Shaping a nanobody against a YbjN domain protein

A tryptophan sits on a strand of this Spirochaetota YbjN domain-containing protein, within a site that combines hydrophobic side chains, acidic residues and a serine-bearing loop. The binder is a nanobody, numbered sequentially along its chain, as is the target. Every structure and every effect on binding described here comes from computation rather than experiment.

Target sequence: MNFRRIILAIGIASIVSVSTYAQDAADPRVAEALDSLGIKYSVNSSNNYKVVYRMDNDPDRSHLVFVVSKTSIYRSVEIREIWSIAAILDEYPDSEMIHRLLSMNSTTKIGAWAIEESEDGEIWLMYTTKILAGLKPEELKDTIYFVAEVCDEMEAELVGDDNY

Starting nanobody: EVQLVESGGGLVQPGGSLRLSCTASGMISDIIIMGWYRQAPGNQRELAATIDFLGIPKYADSVKGRFTISRDKNTVYLQMNSLKPEDTAVYYCHLYAIDDSLDKKSYWGQGTQVTVSS

Predicted complex (target, then binder):
Amino acid sequence: MNFRRIILAIGIASIVSVSTYAQDAADPRVAEALDSLGIKYSVNSSNNYKVVYRMDNDPDRSHLVFVVSKTSIYRSVEIREIWSIAAILDEYPDSEMIHRLLSMNSTTKIGAWAIEESEDGEIWLMYTTKILAGLKPEELKDTIYFVAEVCDEMEAELVGDDNY
Amino acid sequence: EVQLVESGGGLVQPGGSLRLSCTASGMISDIIIMGWYRQAPGNQRELAATIDFLGIPKYADSVKGRFTISRDKNTVYLQMNSLKPEDTAVYYCHLYAIDDSLDKKSYWGQGTQVTVSS
């Protein structure tokens, strides 16, 4: 066993320790940005950030936004997902609603509507953004608020239809 | 694997009260909504009450003012007062959740019988 290899292994072990720390913890870049703006958040068991956006300080109108801690890499681009749920449906939207969602995607400023089907067949109507991970704090905040507002507007439309 | 354990059902006379409880366990990242659905014989399963992650309740019109839903972490309770024969049903605990794999899932309990009979 070579003493020089032990020294190199210690350096390598330090790198591995940093990697293990990053995988086992929430991405501090998100916390630092939200903390710098005084935005309240919580972290779930999967290390993702949760921000509650309250509409007009009305407890009956609020929306939960997820900021995903683990980023995706495409070549040189590091991508963070920010998303929220607008509705959970018992069946697929009809063709008119699907066309409307696709039309909204062509004109929306940030992100897109998406549909995900659960294993039990529930349809999750979501709004999702996939943006640069290095957003400035104000850019992250504004993206979170945009996602919350779009989801809240859609949820209100769907609930209003049930009431009429 | 997620498990829902319900309790608190039974037989009660009209005007009586029961308290249902349901505890969720397993690999759940976030519970978005917890609630109770009920199914009377020959009928479809219908919403009774839900409570979201902020503690905001929602009630079916048929139970408003008589039922109260509450939540403590992964346990949801349904206090049922002024029970009527038409409340007779199997009551199912239900939750919408995000599991540890970030999958969006719905989970159902096995149900507990509530019988309101004179």

Each step changes the template, meaning the best design so far, which at first is the starting nanobody.

Binder Tyr96, in CDR3, rests against target Ile88, Glu122 and that tryptophan, Trp124. Is predicted binding enhanced by changing tyrosine 96 to methionine? No, it is greatly diminished. The variant has no reliable pose, so its contacts are unknown. A flexible, nonpolar side chain may be a poor neighbour for the charged Glu122.

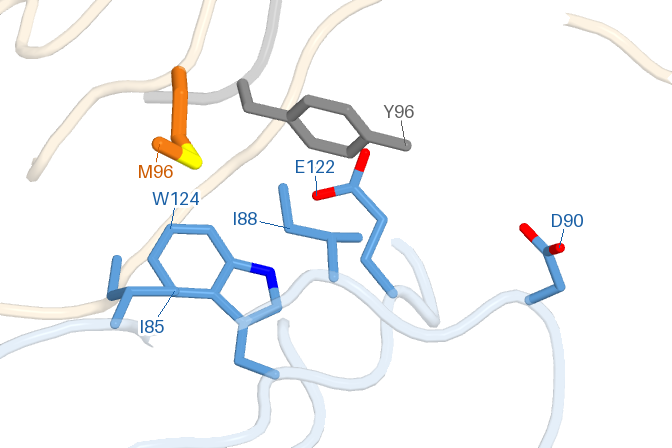
Tyrosine 96 to methionine, with the old side chain gray, the new one orange, and target Ile88, Glu122 and Trp124 blue. Only one of the repeated predictions is pictured each time, with dashes for its possible hydrogen bonds; the text follows the consensus of the predictions, so the two can differ.

Would you expect tyrosine 96 to arginine, at the same patch, to destabilise the complex? Yes, the complex is likely destabilised, and the binder cannot be placed with confidence. A positive charge might seem to suit target Glu122, but arginine may be too long to use it here.

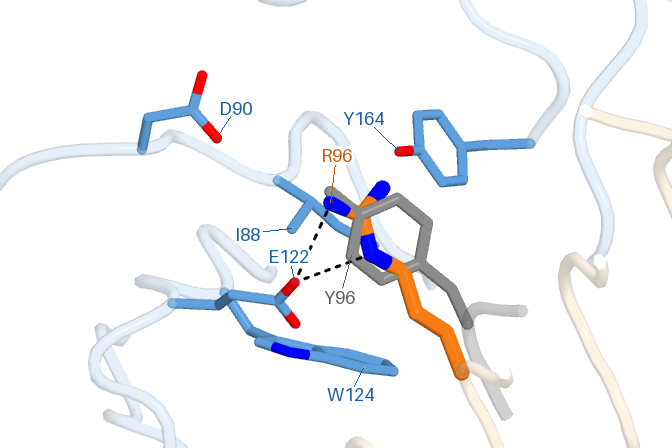
Tyrosine 96 to arginine, near target Ile88, Asp90, Glu122 and Trp124.

Binder Ser29, in CDR1, hydrogen-bonds to target Asn44 and Ser46. In CDR3, Ala97 grazes target Trp124, and Ile98 lies against target Phe66 and Trp83. How does predicted affinity respond to serine 29 to leucine, alanine 97 to valine and isoleucine 98 to leucine together? It falls sharply, leaving no dependable pose. Leucine cannot replace the serine's hydroxyl, which may matter, but the three effects cannot be separated.

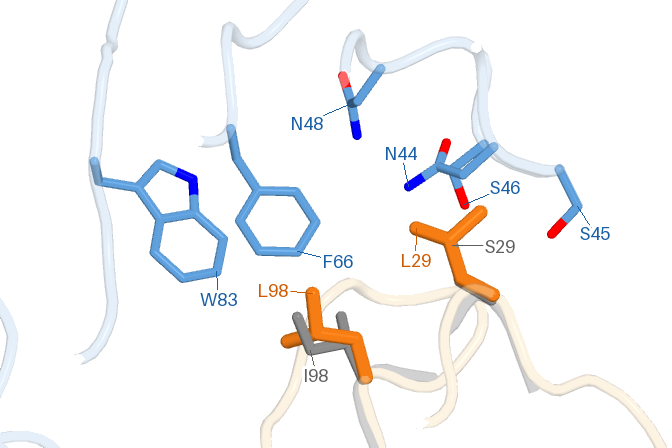
Isoleucine 98 to leucine and serine 29 to leucine, overlaid on the template's pose, with target Asn44, Ser46, Phe66 and Trp83.

Binder Phe53, in CDR2, contacts target Leu64. Lys104, in CDR3, lies against target Trp83, Trp124 and Met126 and forms a salt bridge with Glu116. Is a variant combining phenylalanine 53 to methionine, isoleucine 98 to tryptophan and lysine 104 to glutamine predicted to improve on the template? No, it is a large setback, with no clear placement. Loss of the salt bridge and crowding at position 98 are both plausible causes.

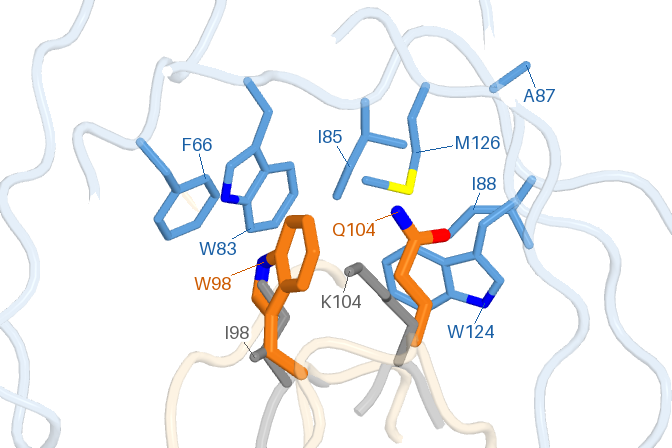
Lysine 104 to glutamine and isoleucine 98 to tryptophan, overlaid on the template's pose, with target Phe66, Trp83, Trp124 and Met126.

Does serine 29 to aspartate, at the binder's hydrogen bonds to target Asn44 and Ser46, weaken or strengthen the modelled grip? It weakens it, and the pose becomes uncertain. Serine can both donate and accept hydrogen bonds, whereas a carboxylate only accepts them, so aspartate may not satisfy the same partners.

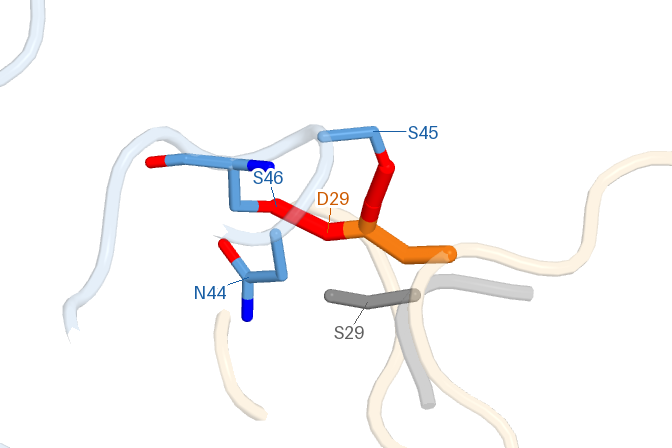
Serine 29 to aspartate, beside target Asn44, Ser45 and Ser46.

Binder Tyr96 still lies against target Ile88, Glu122 and Trp124. Does tyrosine 96 to asparagine impair predicted binding? No, it improves it, and this variant becomes the template. Asn96 keeps contact with Ile88 and Trp124 and hydrogen-bonds to Glu122. Elsewhere, binder His94 gains a hydrogen bond to Glu122, binder Ile98 reaches Trp124, and binder Leu54 meets target Ser62. A compact polar group probably addresses the glutamate better than tyrosine, methionine or arginine can.

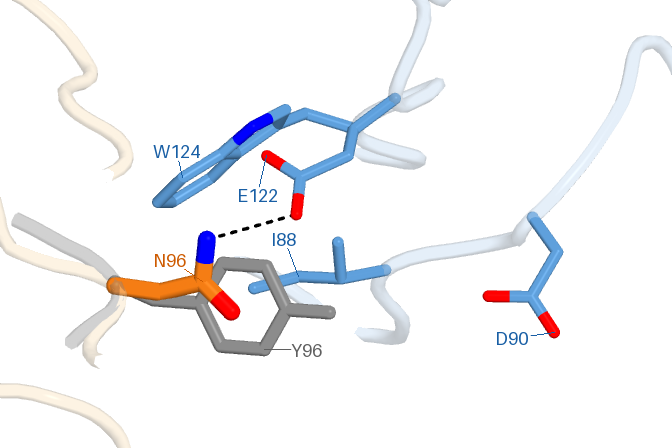
Tyrosine 96 to asparagine, with target Ile88, Glu122 and Trp124.

Binder Ser106, in CDR3, now hydrogen-bonds to target Asp120 and Glu122. Is predicted binding enhanced by serine 106 to glycine? No, it is greatly diminished, and no trustworthy pose emerges. Glycine removes the hydroxyl that appears to hold this acidic pair, and it may also loosen the backbone.

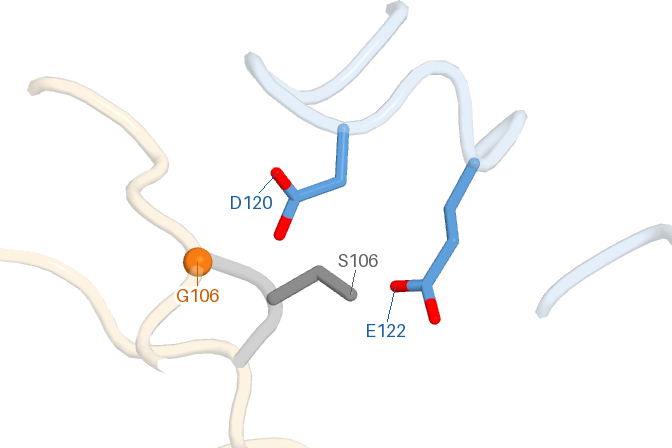
Serine 106 to glycine, with target Asp120 and Glu122.

Binder Leu54, in CDR2, touches target Ser62, while binder Lys104 and Ser106 engage the target's acidic residues. Would you expect leucine 54 to aspartate, lysine 104 to tyrosine and serine 106 to arginine to destabilise the complex? Yes, it is likely destabilised severely. The new contacts cannot be read reliably. Losing the lysine's charge and the serine's hydroxyl could both contribute, though no change is isolated.

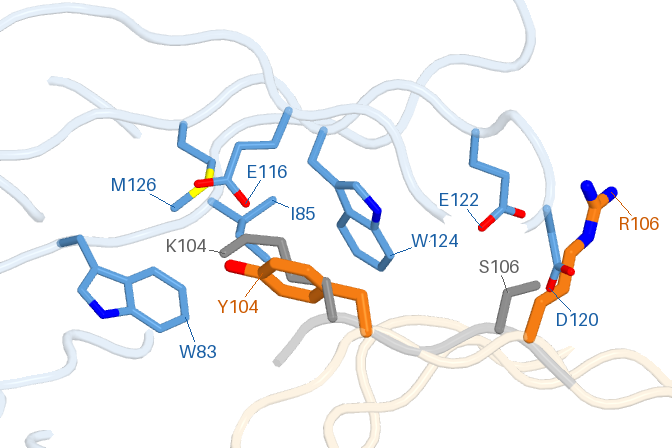
Lysine 104 to tyrosine and serine 106 to arginine, with target Trp83, Glu116, Asp120, Glu122 and Trp124.

Binder Asp30, in CDR1, forms a salt bridge with target Lys50. In CDR3, Leu102 nestles against target Asn48, Phe66 and Trp83, and Lys105 just brushes target Trp124. What happens to predicted affinity with aspartate 30 to glutamine, leucine 102 to methionine and lysine 105 to phenylalanine? It falls steeply, with no convincing pose. Glutamine cannot keep the salt bridge, but either of the other changes could also be responsible.

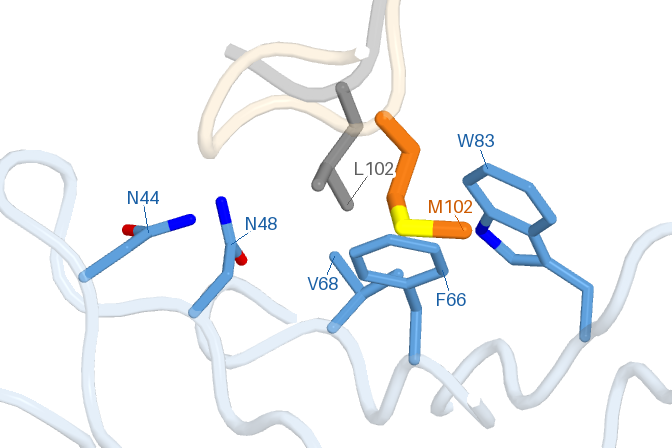
Leucine 102 to methionine, overlaid on the template's pose, with target Asn48, Phe66 and Trp83.

Is lysine 105 to glycine alone, at that glancing contact with target Trp124, predicted to improve on the template? No, it is far worse, and the binder's position is unresolved. So slight a contact does not explain the loss. Glycine may make CDR3 too flexible, or the positive charge may help near this acidic surface.

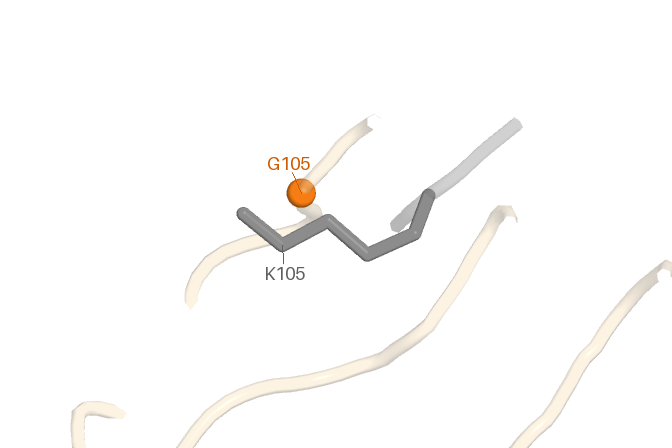
Lysine 105 to glycine, with no target residue close enough to be drawn.

Binder Ile56, in CDR2, skims target Asp60 and Arg61. In CDR3, Asp99 has no consistent partner, while Asp100 hydrogen-bonds to target Ser45 and, through its backbone, to target Asn44, Ser46 and Asn48. Do isoleucine 56 to threonine, aspartate 99 to leucine and aspartate 100 to valine weaken or strengthen the modelled grip? They strengthen it, and all three enter the template. Thr56 makes no lasting contact, Leu99 grazes target Ser46, and Val100 lightly meets Ser45 and Ser46. Binder Asp30 also loses its packing against target Lys50. These contacts do not account for the gain, although shedding negative charge near an acidic target may help.

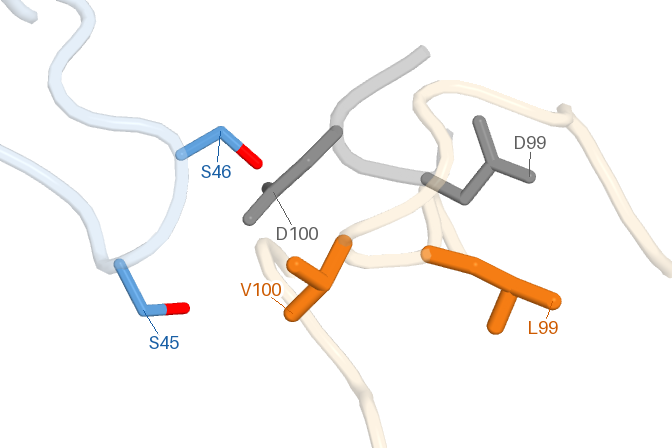
Aspartate 100 to valine and aspartate 99 to leucine, with the two binders overlaid beside target Ser45 and Ser46.

Binder Asn96 touches target Ile88 and Trp124 and hydrogen-bonds to Glu122. Does asparagine 96 to serine impair predicted binding? No, it is left about the same, and the template keeps asparagine. Ser96 loses the packing but retains the hydrogen bond. Binder Ser106 trades its own bond to Glu122 for packing and gains a backbone bond to target Asp120. This suggests that the polar link at position 96 matters more than the packing.

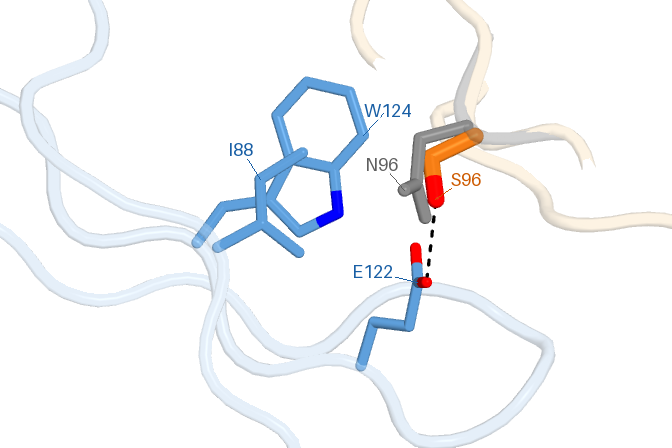
Asparagine 96 to serine, with target Ile88, Glu122 and Trp124.

Binder Lys104 still spans target Trp83, Trp124 and Met126 and pairs with Glu116. Is predicted binding enhanced by lysine 104 to serine? No, it is greatly diminished, with no credible pose. This single change isolates the lysine's importance. Its hydrocarbon stem probably suits the tryptophans while its charged tip reaches the glutamate, and serine can do neither job.

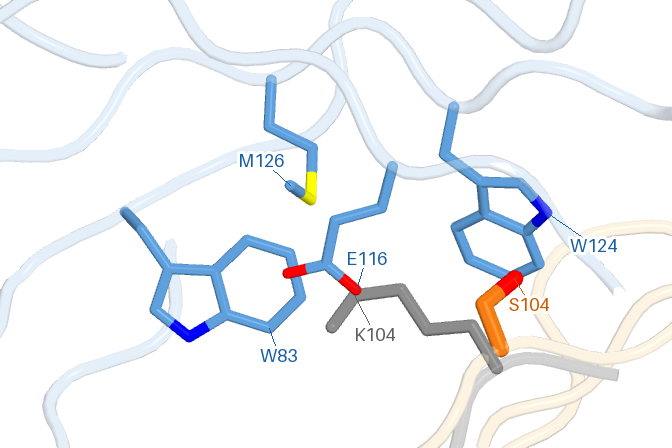
Lysine 104 to serine, overlaid on the template's pose, with target Trp83, Glu116, Trp124 and Met126.

Would you expect serine 29 to tyrosine, where the binder bonds to target Asn44 and Ser46, to destabilise the complex? Yes, it is likely destabilised severely, and its geometry is uncertain. Tyrosine keeps a hydroxyl but carries it far out on a bulky ring. Together with the aspartate result, this suggests a need for a small, neutral, polar residue.

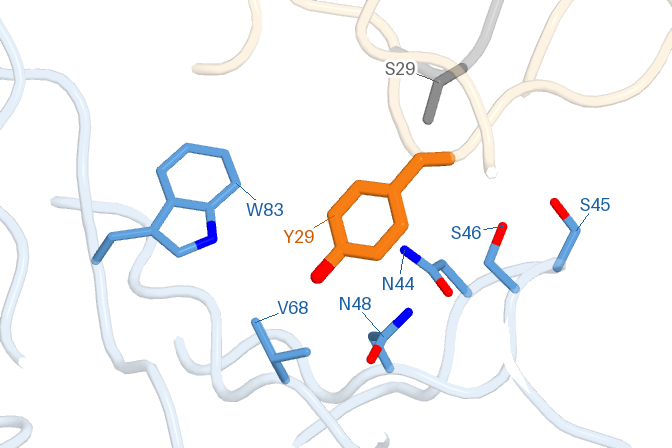
Serine 29 to tyrosine, with target Asn44, Ser45, Ser46 and Asn48.

Binder Phe53 leans on target Leu64. How does predicted affinity respond to phenylalanine 53 to isoleucine? It rises, and the change joins the template. Ile53 still contacts Leu64. Binder Leu54 now meets target His63, binder Asp30 regains its packing against target Lys50, and binder Ser106 adds a backbone bond to target Asp120, although binder His94 loses its bond to target Glu122. The smaller, branched side chain may let the surrounding loops settle more closely.

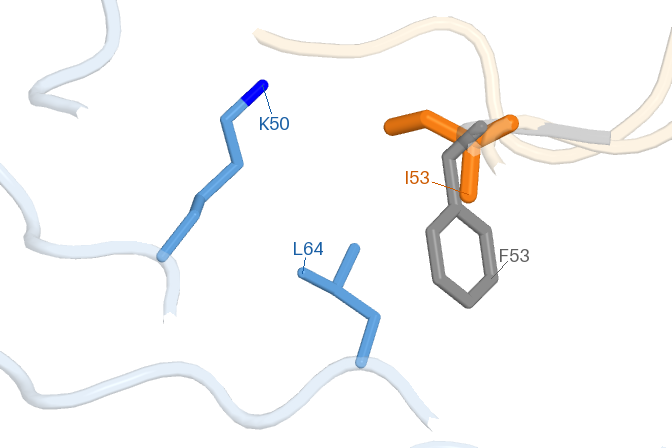
Phenylalanine 53 to isoleucine, with target Lys50 and Leu64.

Binder Ala97 only brushes target Trp124, while binder Lys104 and Ser106 hold target Glu116, Asp120 and Glu122. Is a variant with alanine 97 to tryptophan, lysine 104 to phenylalanine and serine 106 to asparagine predicted to improve on the template? No, it is a major setback, with no settled pose. Losing the lysine could be enough, judging by its earlier replacement with serine, but added bulk at the other positions may contribute.

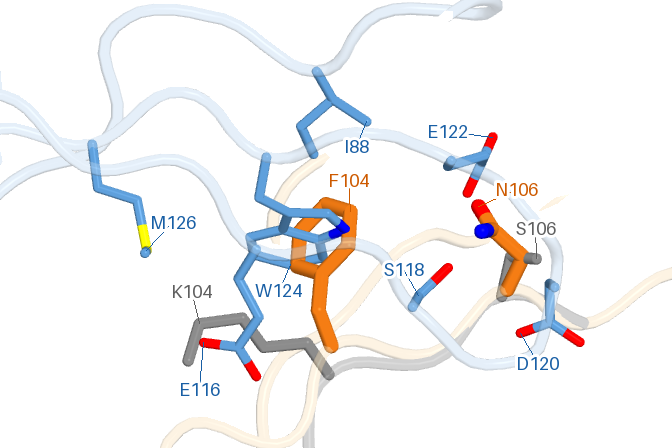
Lysine 104 to phenylalanine and serine 106 to asparagine, overlaid on the template's pose, with target Glu116, Asp120, Glu122 and Trp124.

Binder Asn96 now contacts target Ile88 and hydrogen-bonds to Glu122. Does asparagine 96 to histidine weaken or strengthen the modelled grip? Neither, the grip is essentially unchanged, so asparagine stays. His96 lies against both residues and keeps the hydrogen bond, while binder Ile28 loses a backbone bond to target Ser45. Asparagine, serine and histidine probably perform alike because each can bond to Glu122.

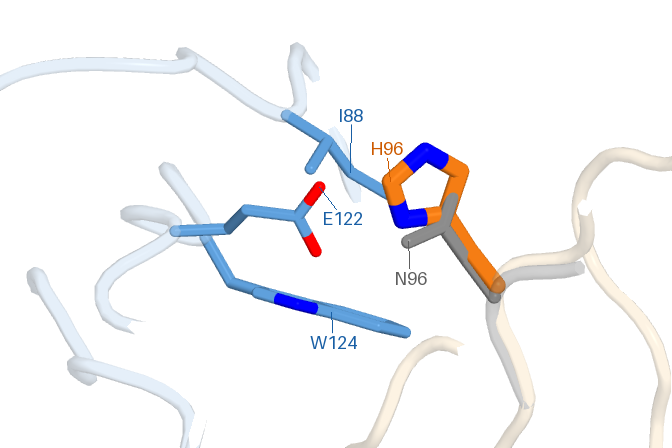
Asparagine 96 to histidine, with target Ile88, Glu122 and Trp124.

The best design overall carries phenylalanine 53 to isoleucine, isoleucine 56 to threonine, tyrosine 96 to asparagine, aspartate 99 to leucine and aspartate 100 to valine. Its predicted binding is far better than the starting nanobody's, and its interface is modelled with confidence.

Final nanobody: EVQLVESGGGLVQPGGSLRLSCTASGMISDIIIMGWYRQAPGNQRELAATIDILGTPKYADSVKGRFTISRDKNTVYLQMNSLKPEDTAVYYCHLNAILVSLDKKSYWGQGTQVTVSS

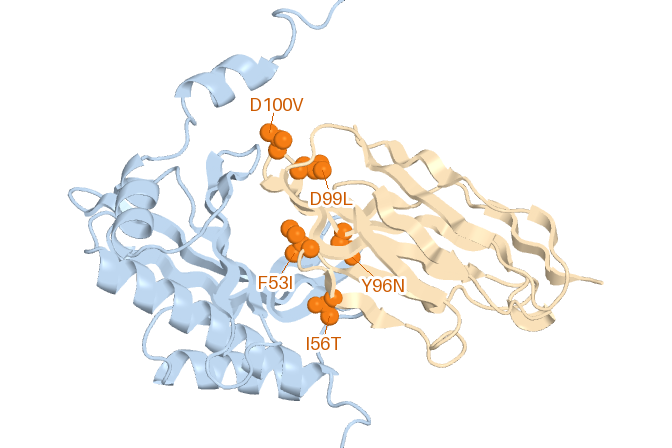
The whole final complex, with the target pale blue, the binder pale orange, and side chains that differ from the start as orange spheres.

Against this target, the predictions favor a CDR3 that meets the acidic residues precisely. That means lysine at 104 to cross target Trp83 and Trp124 and reach Glu116, serine at 106 for target Asp120 and Glu122, and a compact hydrogen-bonding residue at 96. Binder Lys105, which pairs with target Glu119 in the final model, is also worth keeping.

Elsewhere they favor a small hydroxyl at binder position 29 for target Asn44 and Ser46, and isoleucine over phenylalanine at 53 for target Leu64. Binder Asp30 supplies a salt bridge, and binder Leu54 and Ile98 supply hydrophobic packing, though none is changed alone. Likewise, binder Thr56, Leu99 and Val100 are supported only as a group. The predictions argue against methionine or arginine at 96, bulk or negative charge at 29, glycine at 105 or 106, and giving up the lysine at 104.